Side-chain replacements in a minibinder for ATP synthase subunit delta

The target, ATP synthase subunit delta from an unclassified member of the Deltaproteobacteria: MQTDSVAERYAKALLGIASDQNKIEPFGKDIDVVAAPYASSAELRLVLSHPGIAIVQRKAVLNGLLAKLPINPMVANFFRLLIDRSRFGLLPQIVVAYRRLADEKAGRVRGLVHSAVALSSVHLASLTKAMAGVVNREVILEEVVDASLIGGLRVEIEGRVYDGTVKGQLARIREKLMP

The starting binder, a 77-residue minibinder: MKKEEKELLKMLMKELLEEWRELRRSGGSSEAIREVLEEMKELAEIAEEFEEEDDEEFQEYLIELKIIFQAEEAEEQ

The site is helical. It includes a largely nonpolar patch (target Ala13, Gly16, Ile17, Met74, Phe78 and Leu81) and a positively charged group (target Arg9, Arg85 and Arg87). The binder's first helix lies along the patch, while its second faces the arginines. Nothing here is measured: every structure and binding effect is a prediction. Each variant is built on and compared with the template, meaning the best design up to that point.

Variant 1. Q: Assess whether the variant with E4V, E15D, E31D and E39D is likely to gain or lose affinity.

A: It is predicted to lose a great deal, and the template stays. In the template, binder Glu4 rests against target Pro73, Met74 and Asn77, Glu15 lies on target Lys12 and Ala13, and Glu31 grazes target Gln2. Binder Glu39 hydrogen-bonds to target Tyr10 and forms salt bridges with Arg85 and Arg87. Every replacement shortens a side chain and may cost reach, but with no reliable model of the complex, none can be singled out.

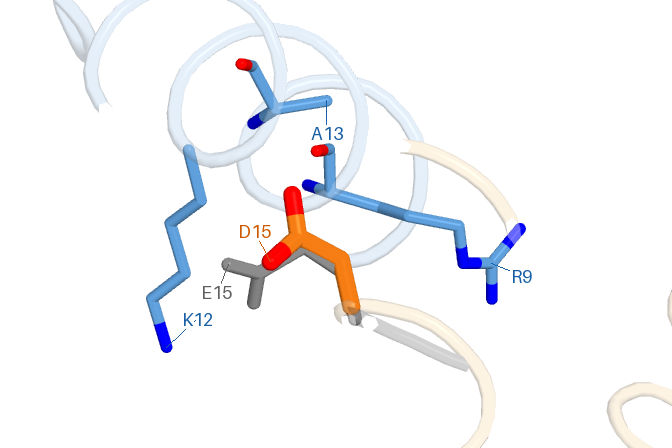
E15D beside target Arg9, Lys12 and Ala13, with the old side chain gray, the new one orange and target residues blue. Dashes in these pictures mark polar contacts in a single prediction; some don't hold up in repeat predictions, and the text doesn't count them.

Variant 2. Q: Characterise the binding outcome of E7Y, L8Y, V36D and E39Q.

A: Predicted binding is severely impaired, and no dependable pose emerges. Binder Leu8 normally nestles among target Ile17, Met74, Asn77 and Phe78, where tyrosine may be too bulky. E39Q removes a charge facing the target's arginines. Binder Glu7 and Val36 have only marginal contacts to lose. Crowding and lost charge are both plausible causes.

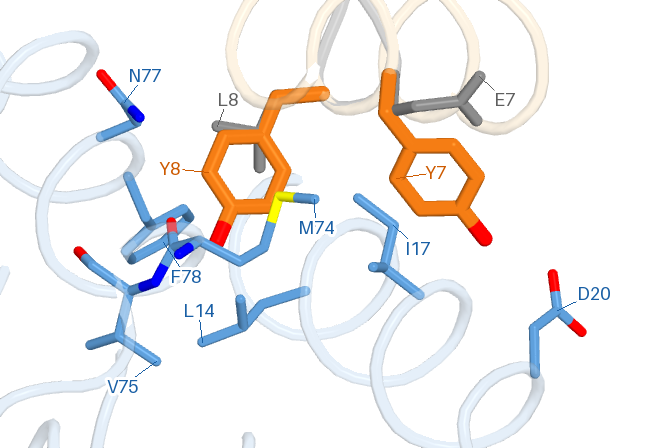
L8Y and E7Y near target Ile17, Met74, Asn77 and Phe78.

Variant 3. Q: E7I: keep or toss, binding-wise?

A: Keep; predicted binding improves greatly, and this becomes the template. On the binder's first helix, Glu7 only brushes target Ile17 and Met74, whereas Ile7 packs against both. A branched hydrocarbon probably suits these greasy neighbours better than a carboxylate, which prefers water. Further along, binder Glu19 gains a hydrogen bond to target Ser5 and stops packing against Arg9, though that salt bridge remains.

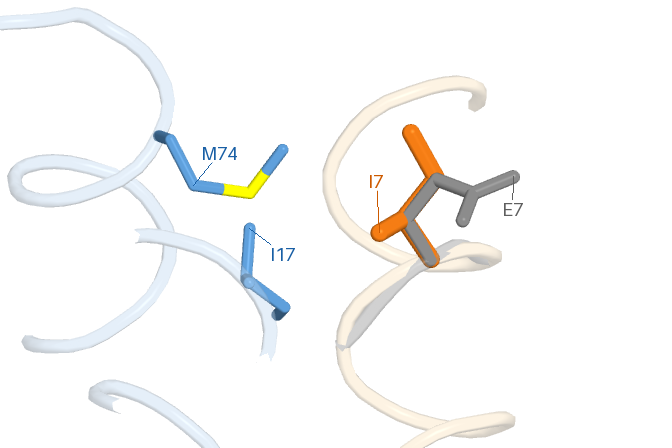
E7I with target Ile17 and Met74.

Variant 4. Q: Is the E15L variant better, worse or the same as the template for binding?

A: Much worse, by prediction. Binder Glu15, also on the first helix, lies against target Lys12 and Ala13; with leucine, the binder cannot be placed with confidence. Glutamate may suit this spot because its stem can pack while its charged tip stays wet near the lysine. Leucine offers only the packing.

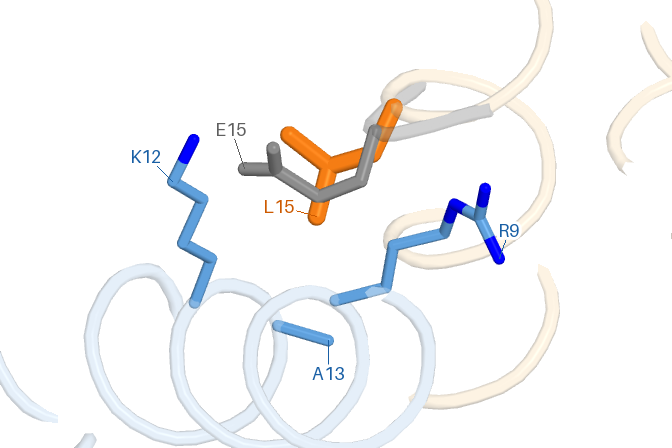
E15L with target Arg9, Lys12 and Ala13.

Variant 5. Q: Is the E39Y variant likely to gain or lose affinity?

A: It is likely to lose heavily, and it yields no trustworthy pose. In the current template, Glu39 on the binder's second helix packs against target Arg9, pairs with Arg9, Arg85 and Arg87, and hydrogen-bonds to Tyr10. A large neutral ring presumably fits poorly here and cannot balance the surrounding positive charge.

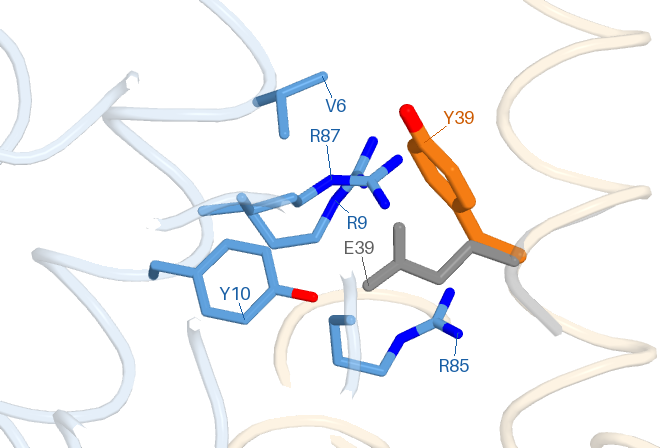
E39Y among target Arg9, Tyr10, Arg85 and Arg87.

Variant 6. Q: Characterise the binding outcome of V36I.

A: Predicted binding is impaired, so valine stays. At this position on the binder's second helix, both side chains make only glancing contact with target Arg9. The added carbon brings no new interaction, and the contacts do not explain the loss.

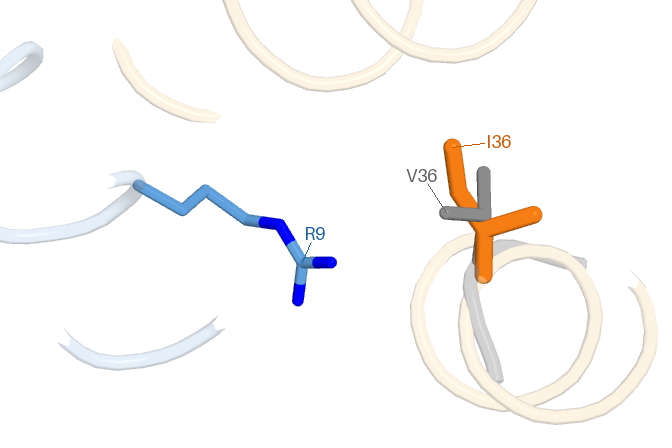
V36I beside target Arg9.

Variant 7. Q: E39D by itself: keep or toss?

A: Toss; computed binding worsens sharply. Binder Asp39 still packs on target Arg9 and pairs with Arg9 and Arg87, but it loses glutamate's links to Tyr10 and Arg85. Binder Glu35 also gives up its packing on target Val6 and its salt bridges to Arg9 and Arg87, while binder Ile46 gains packing on target Arg85. In this template, the shorter acid appears to unsettle the wider charged network.

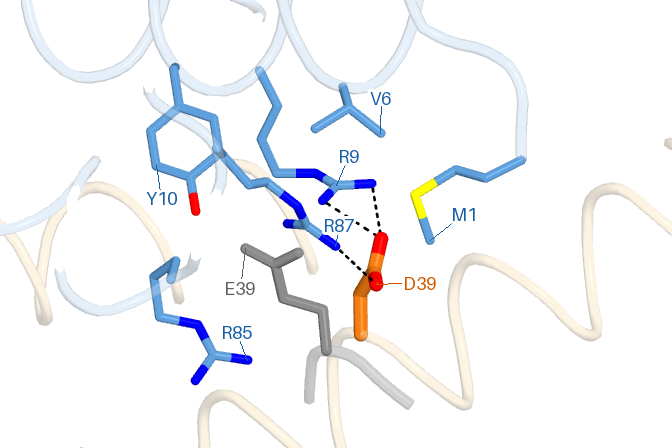
E39D with target Val6, Arg9, Tyr10, Arg85 and Arg87.

Variant 8. Q: Does E35Q bind better than the template, worse or the same?

A: Far worse, in the prediction. Glu35, one turn from position 39 on the binder, packs on target Gln2 and Val6 and forms salt bridges with Arg9 and Arg87. Gln35 retains the Gln2 contact and hydrogen-bonds to Arg9, and binder Ile46 again settles on target Arg85. Since glutamine is nearly the same shape as glutamate, the missing charge is the likely cause.

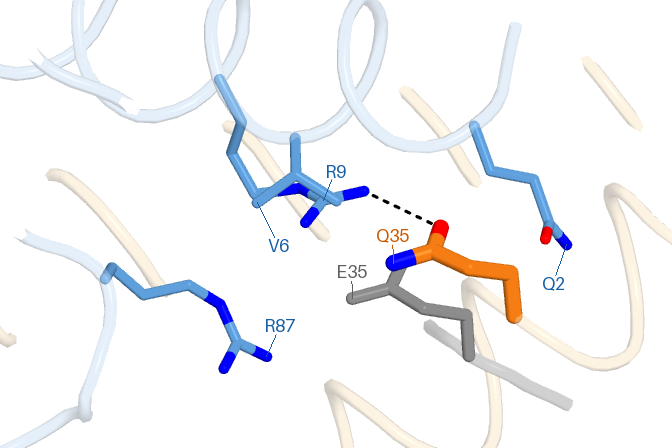
E35Q with target Gln2, Val6, Arg9 and Arg87.

Variant 9. Q: Assess whether E19D is likely to gain or lose affinity.

A: Likely neither; affinity probably holds, and the template keeps glutamate. On the binder's first helix, Asp19 preserves the salt bridge to target Arg9 but drops the hydrogen bond to Ser5. Binder Glu39 also loses its pairing with target Arg85. Neither lost link seems essential, and an acid of either length can serve at position 19.

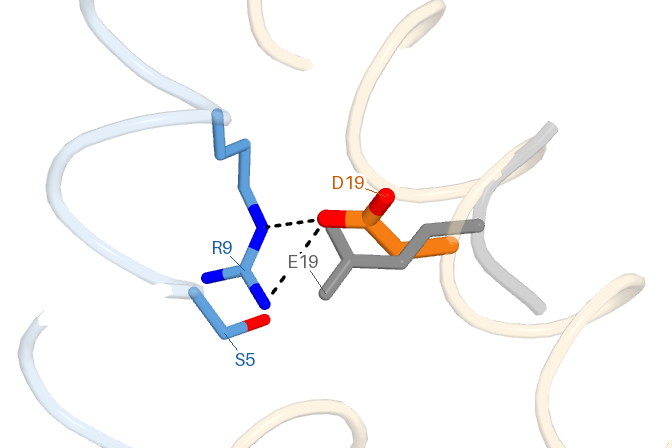
E19D with target Ser5 and Arg9.

Variant 10. Q: Characterise the binding outcome of M1S, E4N, E39D and I46F.

A: Predicted binding improves, and all four replacements enter the template. At the binder's N terminus, Met1 has no stable contact, whereas Ser1 makes a backbone hydrogen bond to target Asn77. Binder Asn4 packs on target Met74 and Asn77, as Glu4 does. On the binder's second helix, Phe46 spreads over target Leu81, Asp84 and Arg85, where Ile46 only skims Arg85.

Binder Asp39 now pairs with target Arg9, Arg85 and Arg87, though without the Tyr10 hydrogen bond or packing on Arg9. Salt bridges from binder Glu35 to target Arg87 and from binder Glu42 to target Arg85 disappear. The broad phenyl ring is a plausible contributor, but no replacement can be credited individually. E39D is costly alone, so its effect either depends on context or is outweighed here.

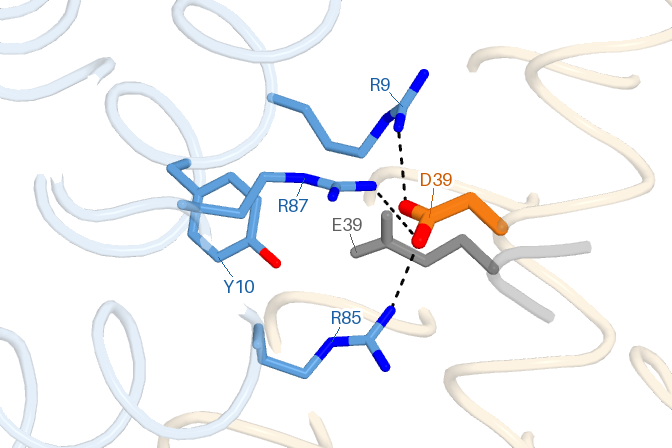
E39D with target Arg9, Tyr10, Arg85 and Arg87.

Variant 11. Q: L16A: keep or toss, binding-wise?

A: Toss; modelled binding worsens. Leu16 on the binder's first helix leans on target Arg9, which alanine hardly reaches. Binder Leu12 also loses its packing on that arginine, and binder Ser1 its bond to target Asn77. New contacts, from binder Asp39 to target Arg9 and binder Glu42 to target Arg87, do not compensate. Leucine probably helps by covering the arginine's hydrocarbon stem.

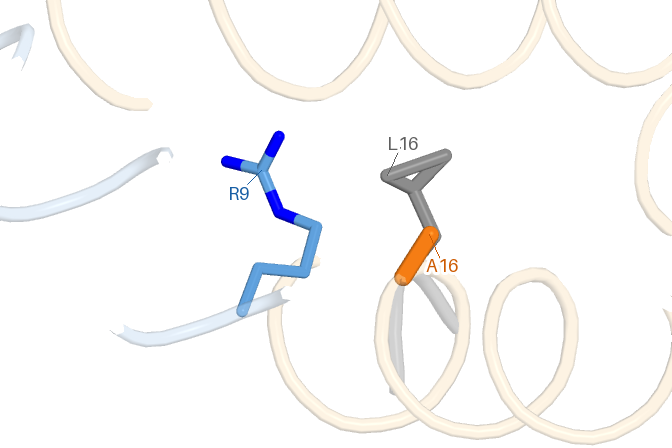
L16A beside target Arg9.

Variant 12. Q: With N4E, E5S, E15Q and L16Q, is binding better, worse or the same?

A: It is predicted to be much worse, although several contacts look favorable. Binder Glu4 adds packing on target Pro73 and a hydrogen bond to Asn77, E5S removes a like charge near target Asp84, and binder Val36 now packs on target Arg9. Binder Gln15 still lies on target Lys12 and Ala13, but without a charge, and binder Gln16 scarcely meets target Arg9. These last two changes echo earlier losses at the same positions, though neither is isolated here.

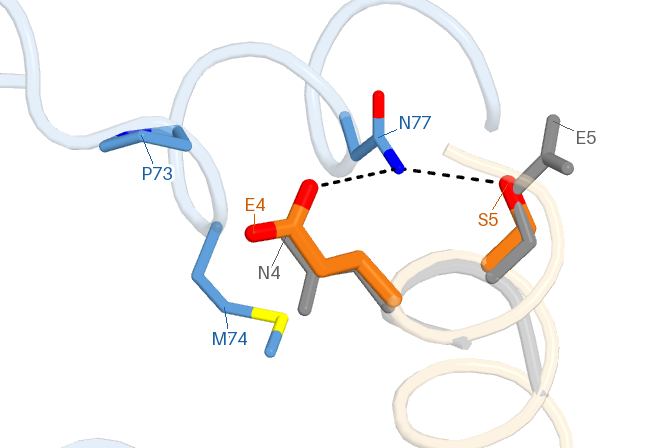
N4E and E5S near target Pro73, Met74 and Asn77.

Variant 13. Q: Assess the likely change in affinity from E5R, L8M, E15K and E19T.

A: A large loss is expected, with no credible pose. E5R could in principle relieve repulsion from target Asp84, and L8M keeps a nonpolar side chain for target Ile17 and Phe78. However, E15K puts a positive charge beside target Lys12, and E19T removes the acid paired with target Arg9. The charge changes are reasonable suspects, but remain unproven.

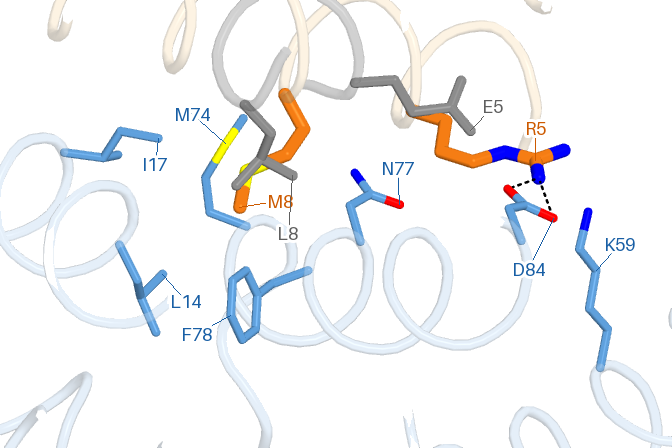
L8M and E5R with target Ile17, Met74, Asn77, Phe78 and Asp84.

Variant 14. Q: Characterise the binding outcome of N4L, M11I, E19Q and E31K.

A: Predicted binding is badly impaired, and the pose is uncertain. Binder Met11 lies across target Ala13, Gly16 and Ile17, a shallow surface that branched isoleucine may follow less easily. E19Q forfeits a salt bridge to target Arg9, N4L alters the contact with target Met74 and Asn77, and E31K reverses a charge near target Gln2. Their effects cannot be separated.

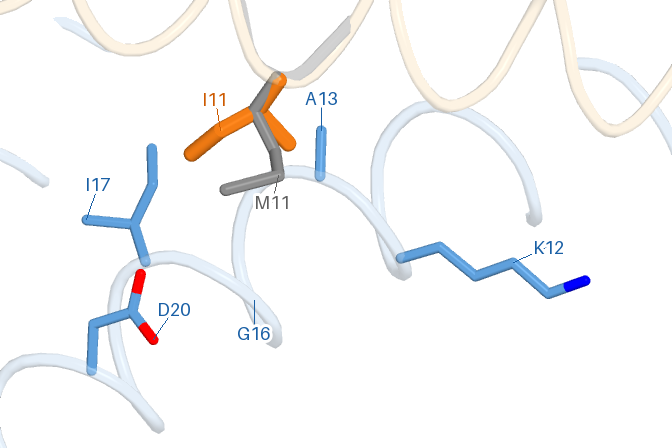
M11I with target Ala13, Gly16 and Ile17.

Variant 15. Q: L12A, L16R, E42K and F46Y together: keep or toss?

A: Toss; predicted binding falls steeply, leaving no reliable complex. Binder Leu12 packs on target Arg9, Tyr10 and Ala13, so alanine would probably leave a gap. L16R and E42K bring positive charges toward target Arg9 and Arg85 respectively, which may repel them. F46Y adds a hydroxyl to the ring that covers target Leu81. Any of these could contribute.

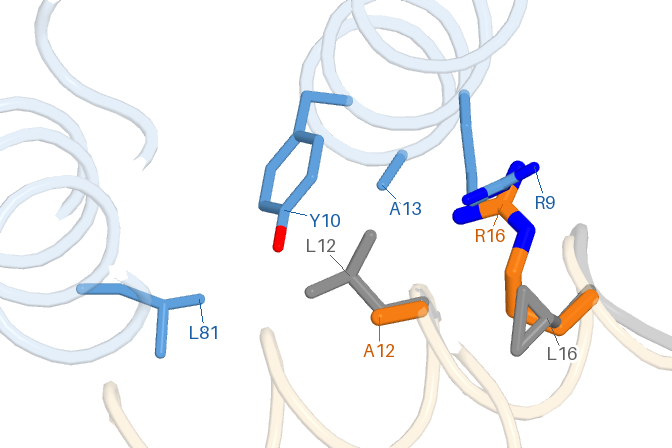
L12A and L16R with target Arg9, Tyr10, Ala13 and Leu81.

Variant 16. Q: Is M11Q better, worse or the same for binding?

A: About the same, by prediction, so methionine stays. Binder Gln11 covers target Ala13, Gly16 and Ile17 just as Met11 does, although binder Phe46 slips off target Arg85. Both side chains are long and flexible, which suggests that shape matters more than polarity here.

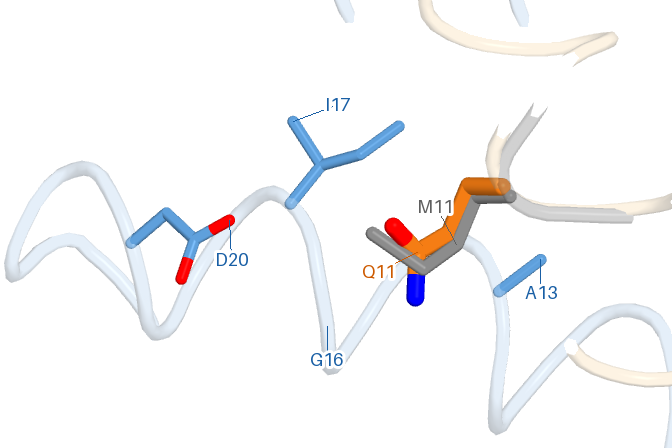
M11Q with target Ala13, Gly16, Ile17 and Asp20.

Variant 17. Q: Is the variant with N4Y, I7F, L12W and L16E likely to gain or lose affinity?

A: It is likely to lose substantially, and no convincing pose is found. Aromatic rings replace binder Asn4, Ile7 and Leu12, which sit against target Asn77, Ile17 and Tyr10 respectively, and may overcrowd this face. Binder Glu16 could in principle pair with target Arg9, but gives up leucine's nonpolar cover. The individual effects are unknown.

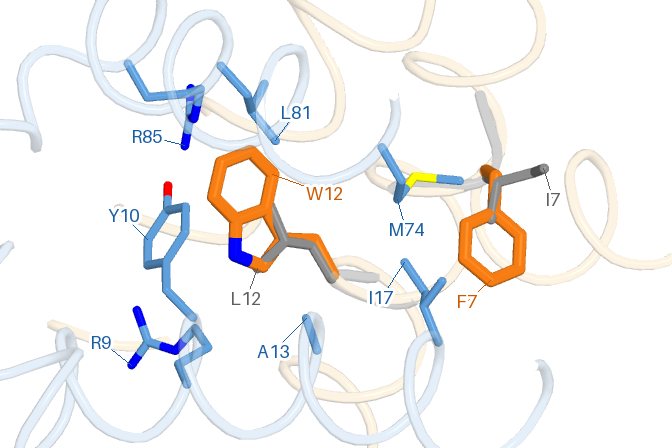
L12W and I7F with target Arg9, Tyr10, Ala13, Ile17 and Met74.

Variant 18. Q: Characterise the binding outcome of S1Q, L16R, E42Y and F46H.

A: Predicted binding is strongly impaired, again without a settled pose. Binder Ser1 and Glu42 make backbone hydrogen bonds to target Asn77 and Arg85 respectively, so the effect of new side chains there is hard to judge. L16R again sets an arginine against target Arg9, and F46H offers target Leu81 a smaller, more polar ring. Either may hurt, but neither is tested alone.

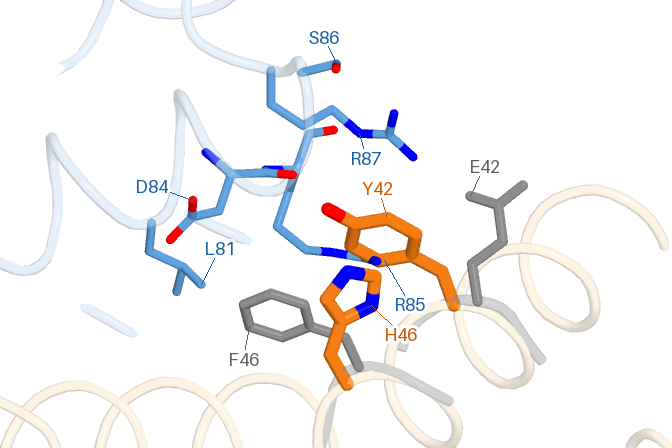
F46H and E42Y with target Leu81, Asp84, Arg85 and Arg87.

The best design overall is variant 10, carrying M1S, E4N, E7I, E39D and I46F. It is predicted to bind far better than the starting design, with a confidently modelled interface.

Its sequence: SKKNEKILLKMLMKELLEEWRELRRSGGSSEAIREVLEDMKELAEFAEEFEEEDDEEFQEYLIELKIIFQAEEAEEQ

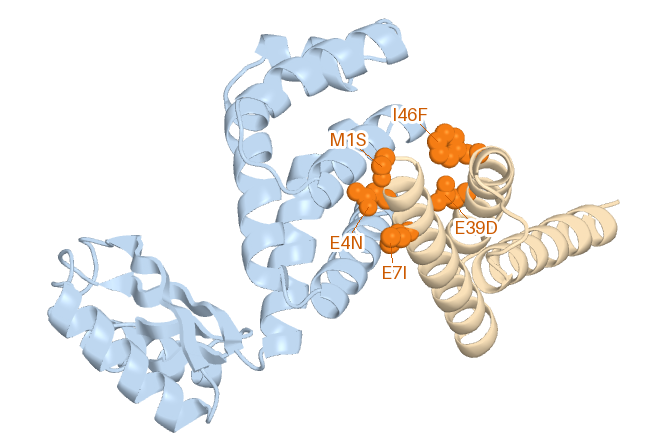
The whole final complex, with the target pale blue, the binder pale orange and side chains that differ from the start as orange spheres.

For this target, the predictions favor medium-sized nonpolar side chains along the binder's first helix. Ile7 against target Ile17 and Met74 is the clearest single gain, and Leu16 beats alanine against target Arg9. Binder Leu8 and Leu12 fill out this face, while position 11 accepts methionine or glutamine. At the ends of the interface, binder Ser1 and Asn4 meet target Asn77, and binder Leu43 and Phe46 cover target Arg85, though their separate contributions are unknown.

The predictions also favor acids around the target's positive residues: glutamate at binder positions 15 and 35, and either acid at 19. Position 39 takes glutamate, with aspartate succeeding only alongside M1S, E4N and I46F. They disfavor leucine at 15, glutamine at 35, isoleucine at 36 and tyrosine at 39. On the weaker evidence of combined replacements, they also argue against aromatic rings on the binder's first helix and new positive charges facing target Arg9, Lys12 or Arg85.